The starting design is a 118-residue nanobody with no settled position on its target, a DUF600 family protein from Burkholderiaceae. All structures and outcomes described here are computed predictions, and none comes from an experiment.

Target sequence: MNDHATELVIALAKHVIGQMQITFSGWSEVYIRFDAPSDFQHGVRASYATTSGVQLISTTQHRDFIDGIMRIGTQLRDALSNNGRKFCVGLLRANSRFSYRMDYEWDDPTKWNITKLNGASGFPDGLDALAPLD

Starting design: QVQLQESGGGLVQAGGSLRLSCAASGYTFSLYDSGWYRQAPGKEREFVAAIVDSDYAAYADSVKGRFTISRDNAKNTVYLQMNSLKPEDTAVYYCAAESPDSHGKEYWGQGTQVTVSS

Structure prediction before any mutation:
Amino acid sequence: MNDHATELVIALAKHVIGQMQITFSGWSEVYIRFDAPSDFQHGVRASYATTSGVQLISTTQHRDFIDGIMRIGTQLRDALSNNGRKFCVGLLRANSRFSYRMDYEWDDPTKWNITKLNGASGFPDGLDALAPLD
Amino acid sequence: QVQLQESGGGLVQAGGSLRLSCAASGYTFSLYDSGWYRQAPGKEREFVAAIVDSDYAAYADSVKGRFTISRDNAKNTVYLQMNSLKPEDTAVYYCAAESPDSHGKEYWGQGTQVTVSS
Repeated sequence: MNDHATELVIALAKHVIGQMQITFSGWSEVYIRFDAPSDFQHGVRASYATTSGVQLISTTQHRDFIDGIMRIGTQLRDALSNNGRKFCVGLLRANSRFSYRMDYEWDDPTKWNITKLNGASGFPDGLDALAPLD
Repeated sequence: QVQLQESGGGLVQAGGSLRLSCAASGYTFSLYDSGWYRQAPGKEREFVAAIVDSDYAAYADSVKGRFTISRDNAKNTVYLQMNSLKPEDTAVYYCAAESPDSHGKEYWGQGTQVTVSS
């Protein structure tokens, strides 16, 4: 990962952890899914774990938070572009001990979906395949 | 107080088209995830299509290229345009939405029957 992309991931993690500490209580882990199937389509889904279960983060109630994620995510796509190819999904995981990891998907725009519809948990789909946070 | 009502289902021959509508009350679609699911007799409910945020749509592989999800925020309505229908598309189609609050409450309509004959 180049130095610019590393700086952007640090900025993203600071943005997310900072908001979680101010706005939400009782969280142990937070999951941020930035998806961009093209340069002109993008979205953010987010959830966090508590002892009571997983909660989704509303995009309408936390617009500045979500807009910050979209801005950094777009910059990350540009910074990590390889011969015009860009990732389509980025997943940031962070915990309340300030450990974080960023993972990228380049091919499957449905990777790590975050929803509670149809009985889904609200965790990113396929989380078990990723190394746990420290 | 959120209510979702589907309409536009019916009987259609294979190769035909239908347009489903989902009208919402007590809920504004413009900033929320919403979508369509379907359930055939004896099968689990399955994902069909969703709109995420304002303009990103996702589809199940089985309907890509044939179905189009769209939203009209002025009418507070989500649509599913279904083209090139196959008998395998026969199911009850449900509109669904996720609440904007941090609890992620889900809302479902009562469903509309789509039957595709050979």

Residues are numbered sequentially along each chain, without an antibody numbering scheme, and CDR1, CDR2 and CDR3 are the binder's variable loops. Every substitution is in the binder, and each trial builds on the best design so far and is compared with it.

The first trial is E106M in CDR3, where Glu106 has no known partners because the complex is so uncertain. The substitution is predicted to hurt binding. The variant cannot be placed reliably either, so contacts offer no explanation.

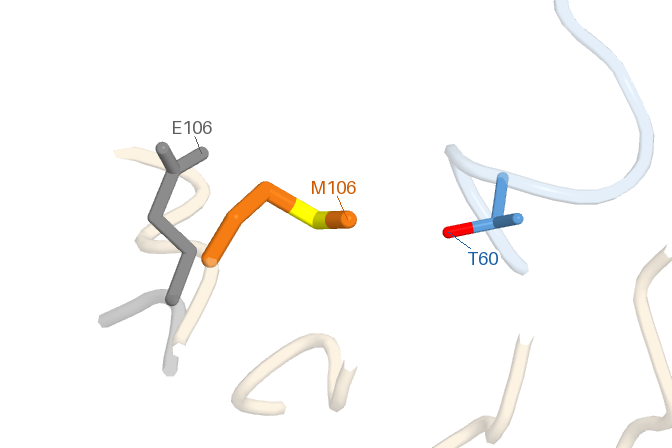
E106M near target Thr60, with the old binder laid onto the new pose, the old side chain gray, the new one orange and the target residue blue. Only one of the repeated predictions is pictured each time, with dashes for its possible hydrogen bonds; the description keeps to bonds found in a majority of the models.

Next comes Y56R in CDR2, where the partners of Tyr56 are likewise unknown. This variant is modelled as a worse binder than the starting design. Its position also remains unresolved, which leaves the cause open, and tyrosine stays.

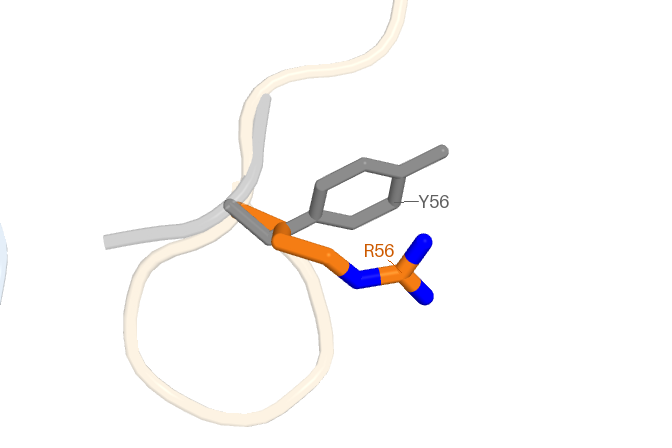
Y56R, with the old binder laid onto the new pose and no target residue near enough to draw.

The third trial combines V52Y and S54D in CDR2 with P100L in CDR3, all at positions without established contacts. Predicted affinity increases greatly, and all three are carried forward. The binder now has a defined position: Tyr52 rests against target Arg45, Asp54 against target Thr59, and Leu100 against target Leu56 and Ser58. An aromatic ring suits arginine's flat charged group, and leucine suits a nonpolar neighbour, but the gain cannot be assigned to any single substitution.

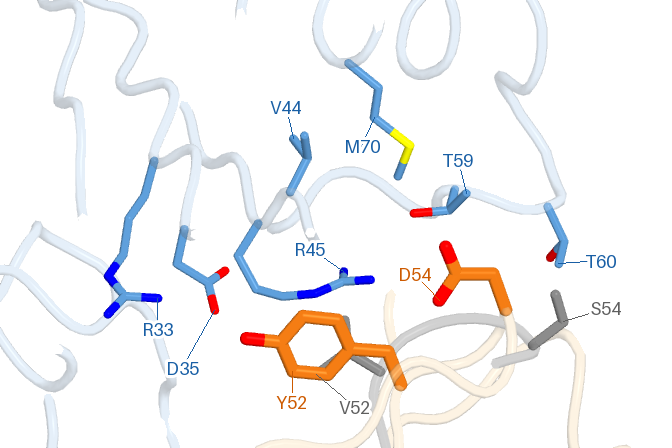
S54D and V52Y near target Arg33, Asp35, Arg45, Thr59 and Thr60, with the old binder laid onto the new pose.

L100Y replaces the CDR3 leucine lying against target Leu56 and Ser58. The variant is expected to bind less tightly than the best design so far. Tyr100 keeps those partners and adds target Ile57, while binder Asp53 gains a hydrogen bond to target Thr59. These added contacts do not explain the decline, and leucine is retained.

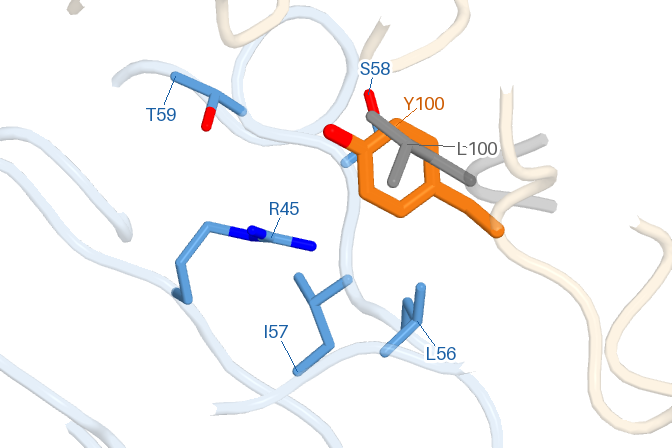
L100Y beside target Arg45, Leu56, Ile57, Ser58 and Thr59.

Y56F removes the hydroxyl from binder Tyr56, which hydrogen-bonds to target Asp35 and lies against Asp35, Gln41, His42 and Gly43. With phenylalanine in place, modelled binding is worse. The ring still touches target Asp35 but now sits by Pro37 and Pro109. Binder Asp54 leaves target Thr59, although binder Tyr52 and Glu98 gain hydrogen bonds to target Asn113 and the Leu117 backbone, respectively. The hydroxyl's bond to Asp35 probably helps hold CDR2 in position.

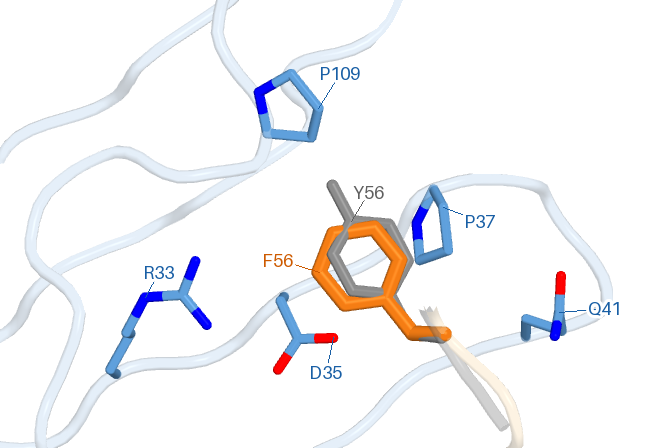
Y56F near target Asp35, Pro37, Gln41 and Pro109, with the old binder laid onto the new pose.

D53T alters a well-connected CDR2 residue. Asp53 forms a salt bridge with target Arg45, hydrogen-bonds to target Ser58 and Thr60, and nestles against Thr59 and Thr60, bonding to their backbone too. With this substitution, affinity is expected to decrease. Thr53 only grazes target Arg45 and Thr59, and binder Asp54 loses its contact with Thr59. A carboxylate can accept hydrogen bonds from several directions, a role that threonine's hydroxyl apparently cannot fill.

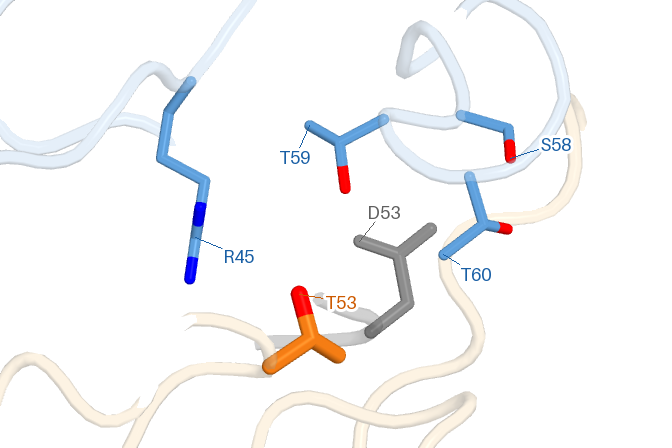
D53T beside target Arg45, Ser58, Thr59 and Thr60.

Consider E98V in CDR3. Glu98 touches target Leu56, Thr115 and Leu117, with hydrogen bonds to Thr115 and the Lys116 backbone. The substitution is predicted to help binding and is carried forward. Val98 gives up those bonds and fits against target Lys116 and Leu117. Binder Asp33 now reaches Leu117 as binder Ala96 leaves it, Glu106 settles against target Asn118, and Asp53 shifts its packing from target Thr59 to Ser58. A compact nonpolar group may suit the surroundings of Leu117 better than a charge that must shed water to fit there.

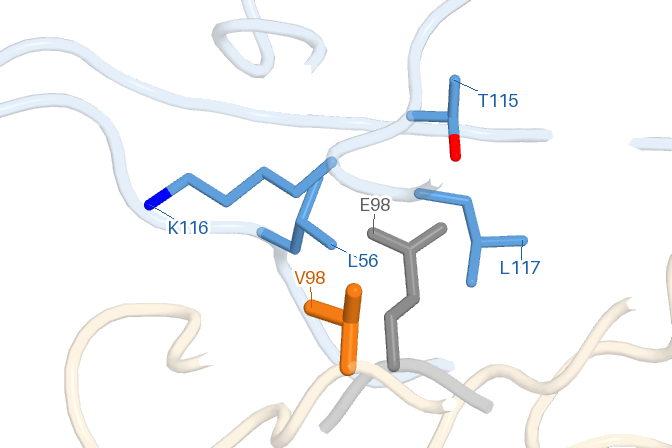
E98V beside target Leu56, Thr115, Lys116 and Leu117.

G104Q adds a side chain to CDR3 where glycine only brushes target Lys116. The variant is modelled as a far better binder and becomes the best design so far. Gln104 lies along target Gln55, Leu56 and Lys116, hydrogen-bonding to Lys116 and the Leu56 backbone. Elsewhere, binder Leu31 gains contact with target Thr60, and Asp33 parts from target Leu117. Glutamine probably fills an empty space, with an amide that can both donate and accept hydrogen bonds.

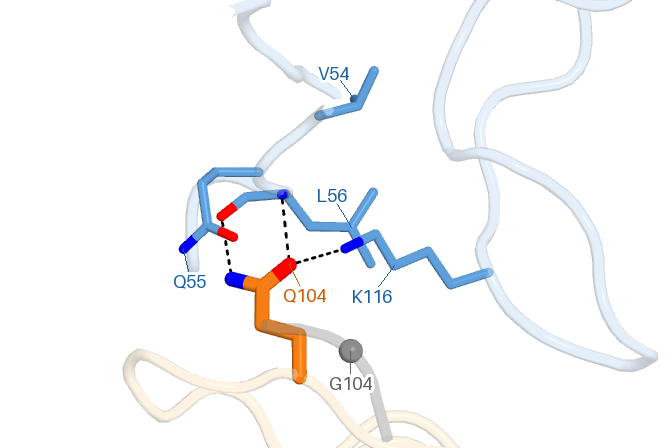
G104Q beside target Val54, Gln55, Leu56 and Lys116.

A97E changes a CDR3 alanine that makes only faint contact with target Leu117. Predicted affinity falls sharply. The binder no longer has a dependable position, so no new contacts can be read. One possibility is that a long, charged side chain at the base of CDR3 disturbs the loop's shape.

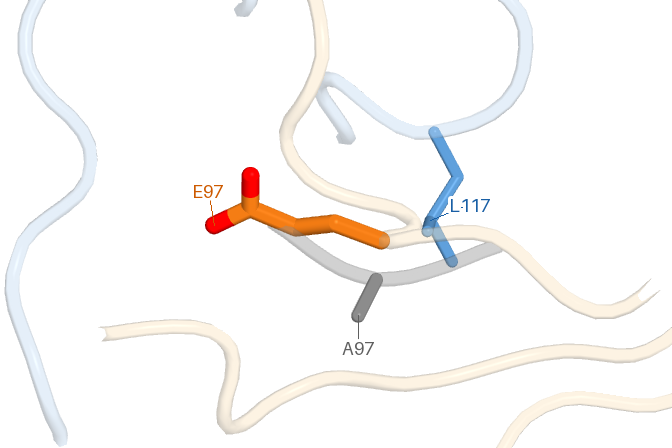
A97E near target Leu117, with the variant laid onto the earlier design's pose.

The tenth trial makes D53S, A97L and V98D together. Asp53 hydrogen-bonds along target Ser58 to Thr60, Ala97 skims target Leu117, and Val98 rests on target Lys116 and Leu117. The variant is expected to bind far less tightly than the best design so far. Again the arrangement of the complex becomes uncertain. Losing the carboxylate at 53, crowding position 97 or returning a charge to 98 could each contribute, and this trial cannot separate them.

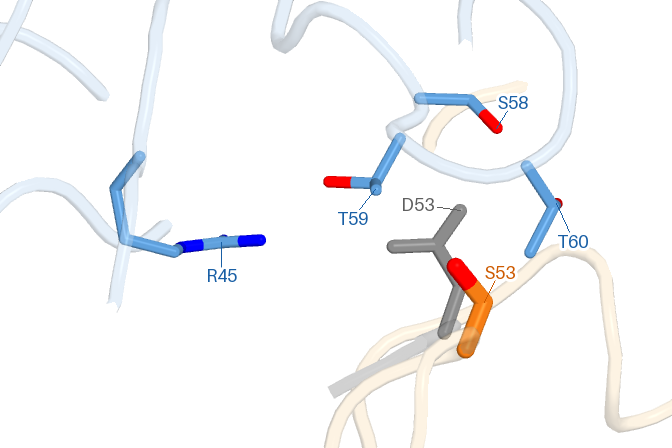
D53S near target Arg45, Ser58, Thr59 and Thr60, with the variant laid onto the earlier design's pose.

Q104N shortens the glutamine that spans target Gln55, Leu56 and Lys116. With asparagine in place, computed binding is worse. Asn104 preserves the hydrogen bonds and packing with target Leu56 and Lys116, but no longer lies against Gln55. Since the amide is retained, glutamine's advantage probably comes from its extra reach and surface.

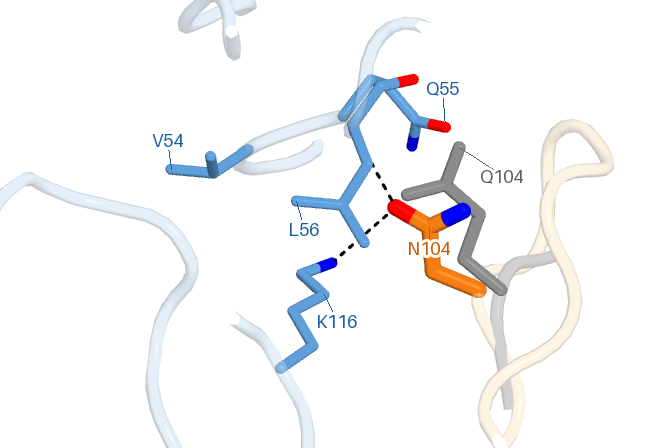
Q104N beside target Val54, Gln55, Leu56 and Lys116.

V98I, L100V and S102V arrive together in CDR3. Val98 touches target Lys116 and Leu117, Leu100 touches target Leu56 and Ser58, and the backbone of Ser102 hydrogen-bonds to target Gln55. With this combination, affinity is predicted to drop steeply. Ile98 and Val102 keep their predecessors' contacts, whereas Val100 loses leucine's and merely grazes target Gln61. Binder Leu31 leaves target Thr60 and Gln61, amid other shifts in CDR1 and CDR2. The shorter side chain at 100 is a plausible cause, though it is not tested alone here.

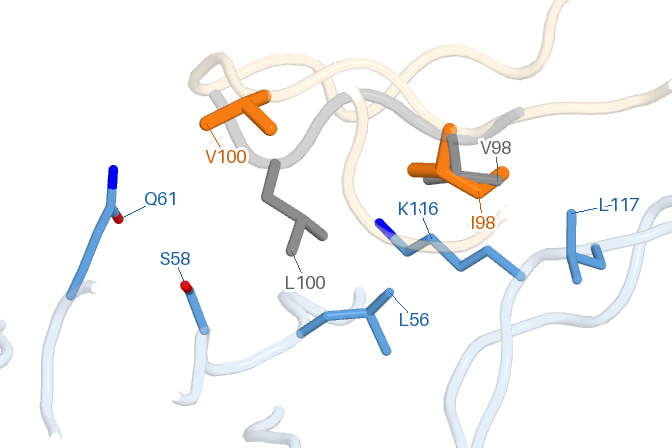
V98I and L100V near target Leu56, Ser58, Gln61, Lys116 and Leu117.

Now take A57T, at a CDR2 alanine that hardly reaches target Gln41. It leaves predicted binding about the same, so alanine stays. Thr57 hydrogen-bonds to Gln41 through its own backbone, which suggests that the side chain has little part in the interface.

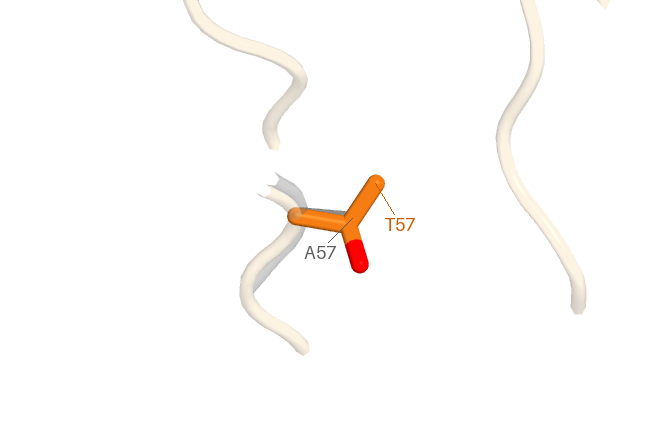
A57T, with no target residue near enough to draw.

L31F enlarges the CDR1 leucine that rests on target Thr60 and Gln61. The variant is modelled as about as good a binder as the best design so far, and leucine is kept. Phe31 meets the same partners, so this patch seems to accept either nonpolar side chain without rewarding the larger one.

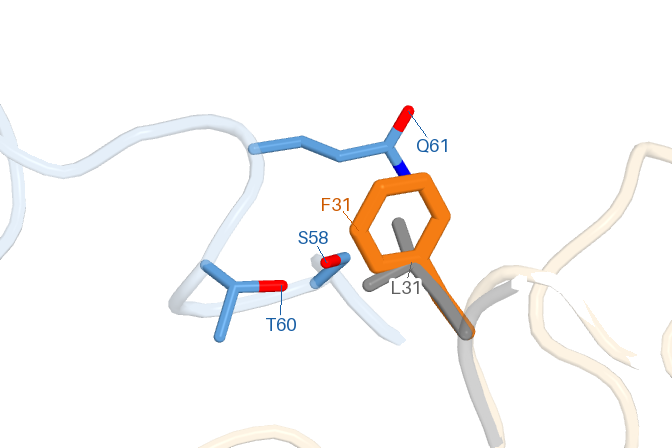
L31F beside target Ser58, Thr60 and Gln61.

E106T replaces a CDR3 glutamate that now lies against target Leu117 and Asn118 and hydrogen-bonds to the backbone of Asn118 and Gly119. Computed affinity decreases. Thr106 has only a glancing contact with target Lys116, and a salt bridge gained between binder Asp53 and target Arg45 does not make up the difference. Reaching that stretch of backbone probably takes both glutamate's length and its acceptor oxygens, which would also fit the earlier result with methionine.

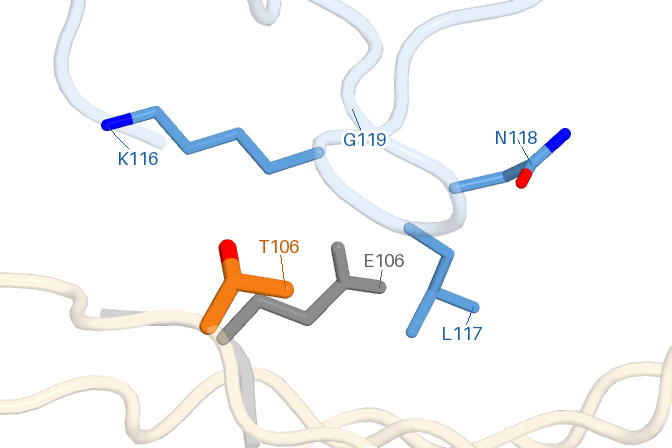
E106T near target Lys116, Leu117, Asn118 and Gly119.

L100A trims the leucine lying against target Leu56 and Ser58 to a methyl group. Taken alone, this substitution is expected to weaken binding greatly. Ala100 has no lasting contact with the target, binder Leu31 leaves target Thr60 and Gln61, and Asp53 loses its packing against target Ser58. Binder Tyr32 meets Ser58 instead, and Asp33 reaches target Thr115 and Leu117. The rearrangement resembles that of the variant containing Val100, suggesting that bulk at 100 also helps seat the neighbouring loops.

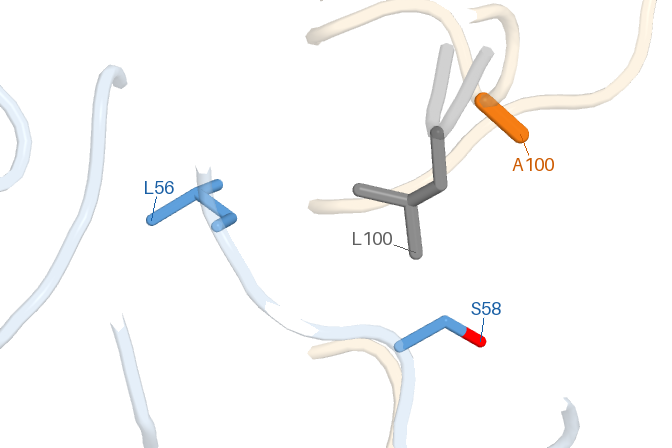
L100A near target Leu56 and Ser58.

D33E lengthens the CDR1 aspartate that forms a salt bridge with target Arg45. With glutamate in place, the design is predicted to bind worse. Glu33 abandons that bridge, lying against target Thr115 and Leu117 and hydrogen-bonding to Thr115 and the backbone of Lys116 and Leu117. Binder Tyr32 gains target Leu56 and Ile57, but Leu100 loses Leu56, and Leu31 loses target Thr60 and Gln61. The new bonds seem to be worth less than the salt bridge and packing they displace.

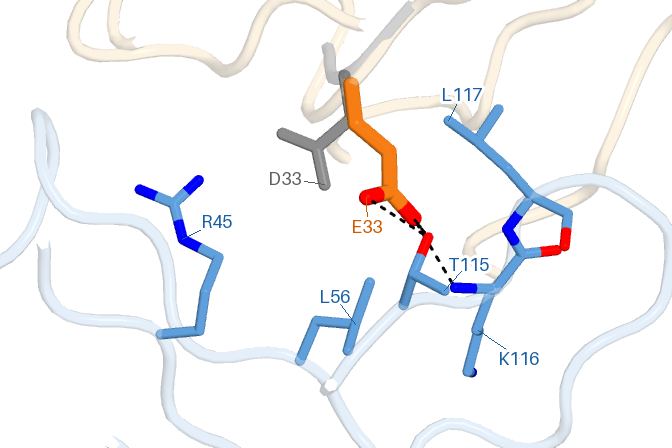
D33E near target Arg45, Leu56, Thr115, Lys116 and Leu117.

L100Y is tried again, now alongside Val98 and Gln104, with Leu100 still resting on target Leu56 and Ser58. This time predicted affinity stays roughly level, and leucine remains. Tyr100 covers target Leu56, Ile57 and Ser58 as before, and also hydrogen-bonds to target Arg45. That bond may offset whatever cost the larger ring carries. The effect of a substitution can depend on the rest of the design.

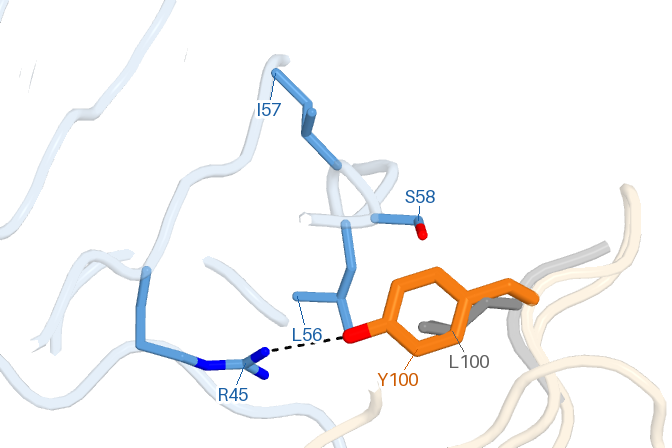
L100Y beside target Arg45, Leu56, Ile57 and Ser58.

The best design overall comes from the eighth trial and carries V52Y, S54D, E98V, P100L and G104Q. It is predicted to bind far better than the starting design, with a confidently modelled interface.

Final design: QVQLQESGGGLVQAGGSLRLSCAASGYTFSLYDSGWYRQAPGKEREFVAAIYDDDYAAYADSVKGRFTISRDNAKNTVYLQMNSLKPEDTAVYYCAAVSLDSHQKEYWGQGTQVTVSS

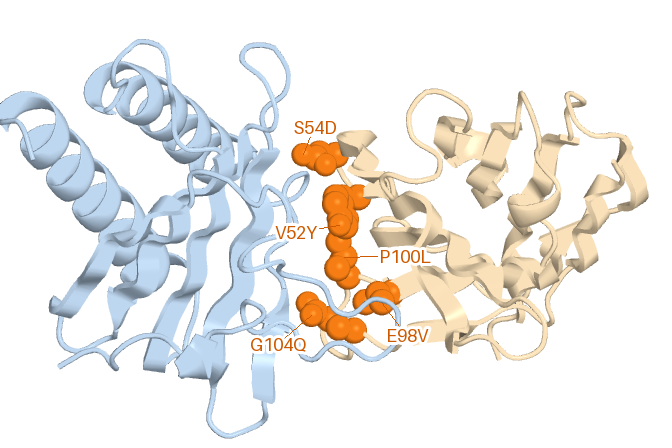
The whole final complex, with the target pale blue, the binder pale orange and the side chains that differ from the start shown as orange spheres.

The predictions favor a binder whose CDR3 spans the target strand at Gln55 and Leu56 and the target loop from Lys116 to Gly119. In the binder, that means a compact nonpolar valine at 98, a bulky side chain such as leucine at 100, a full-length glutamine at 104, and glutamate at 106 to reach the target backbone. The binder's framework residues Tyr37, Arg45 and Trp108 also meet target Asn118, though no trial tests them.

In the other loops, the favored residues are Asp33 opposite target Arg45, Asp53 bonding along target Ser58 to Thr60, and Tyr56 with its hydroxyl on target Asp35. Binder Tyr52 and Asp54 add packing, but their individual worth is unknown. Position 31 accepts leucine or phenylalanine, and position 57 alanine or threonine.

The predictions argue against shrinking binder positions 100, 104 or 106, placing a charge at 98, or replacing Ala97 with a long charged residue. Even conservative substitutions deserve caution: adding a methylene at 33, removing one at 104 or deleting the hydroxyl at 56 each lowers predicted affinity.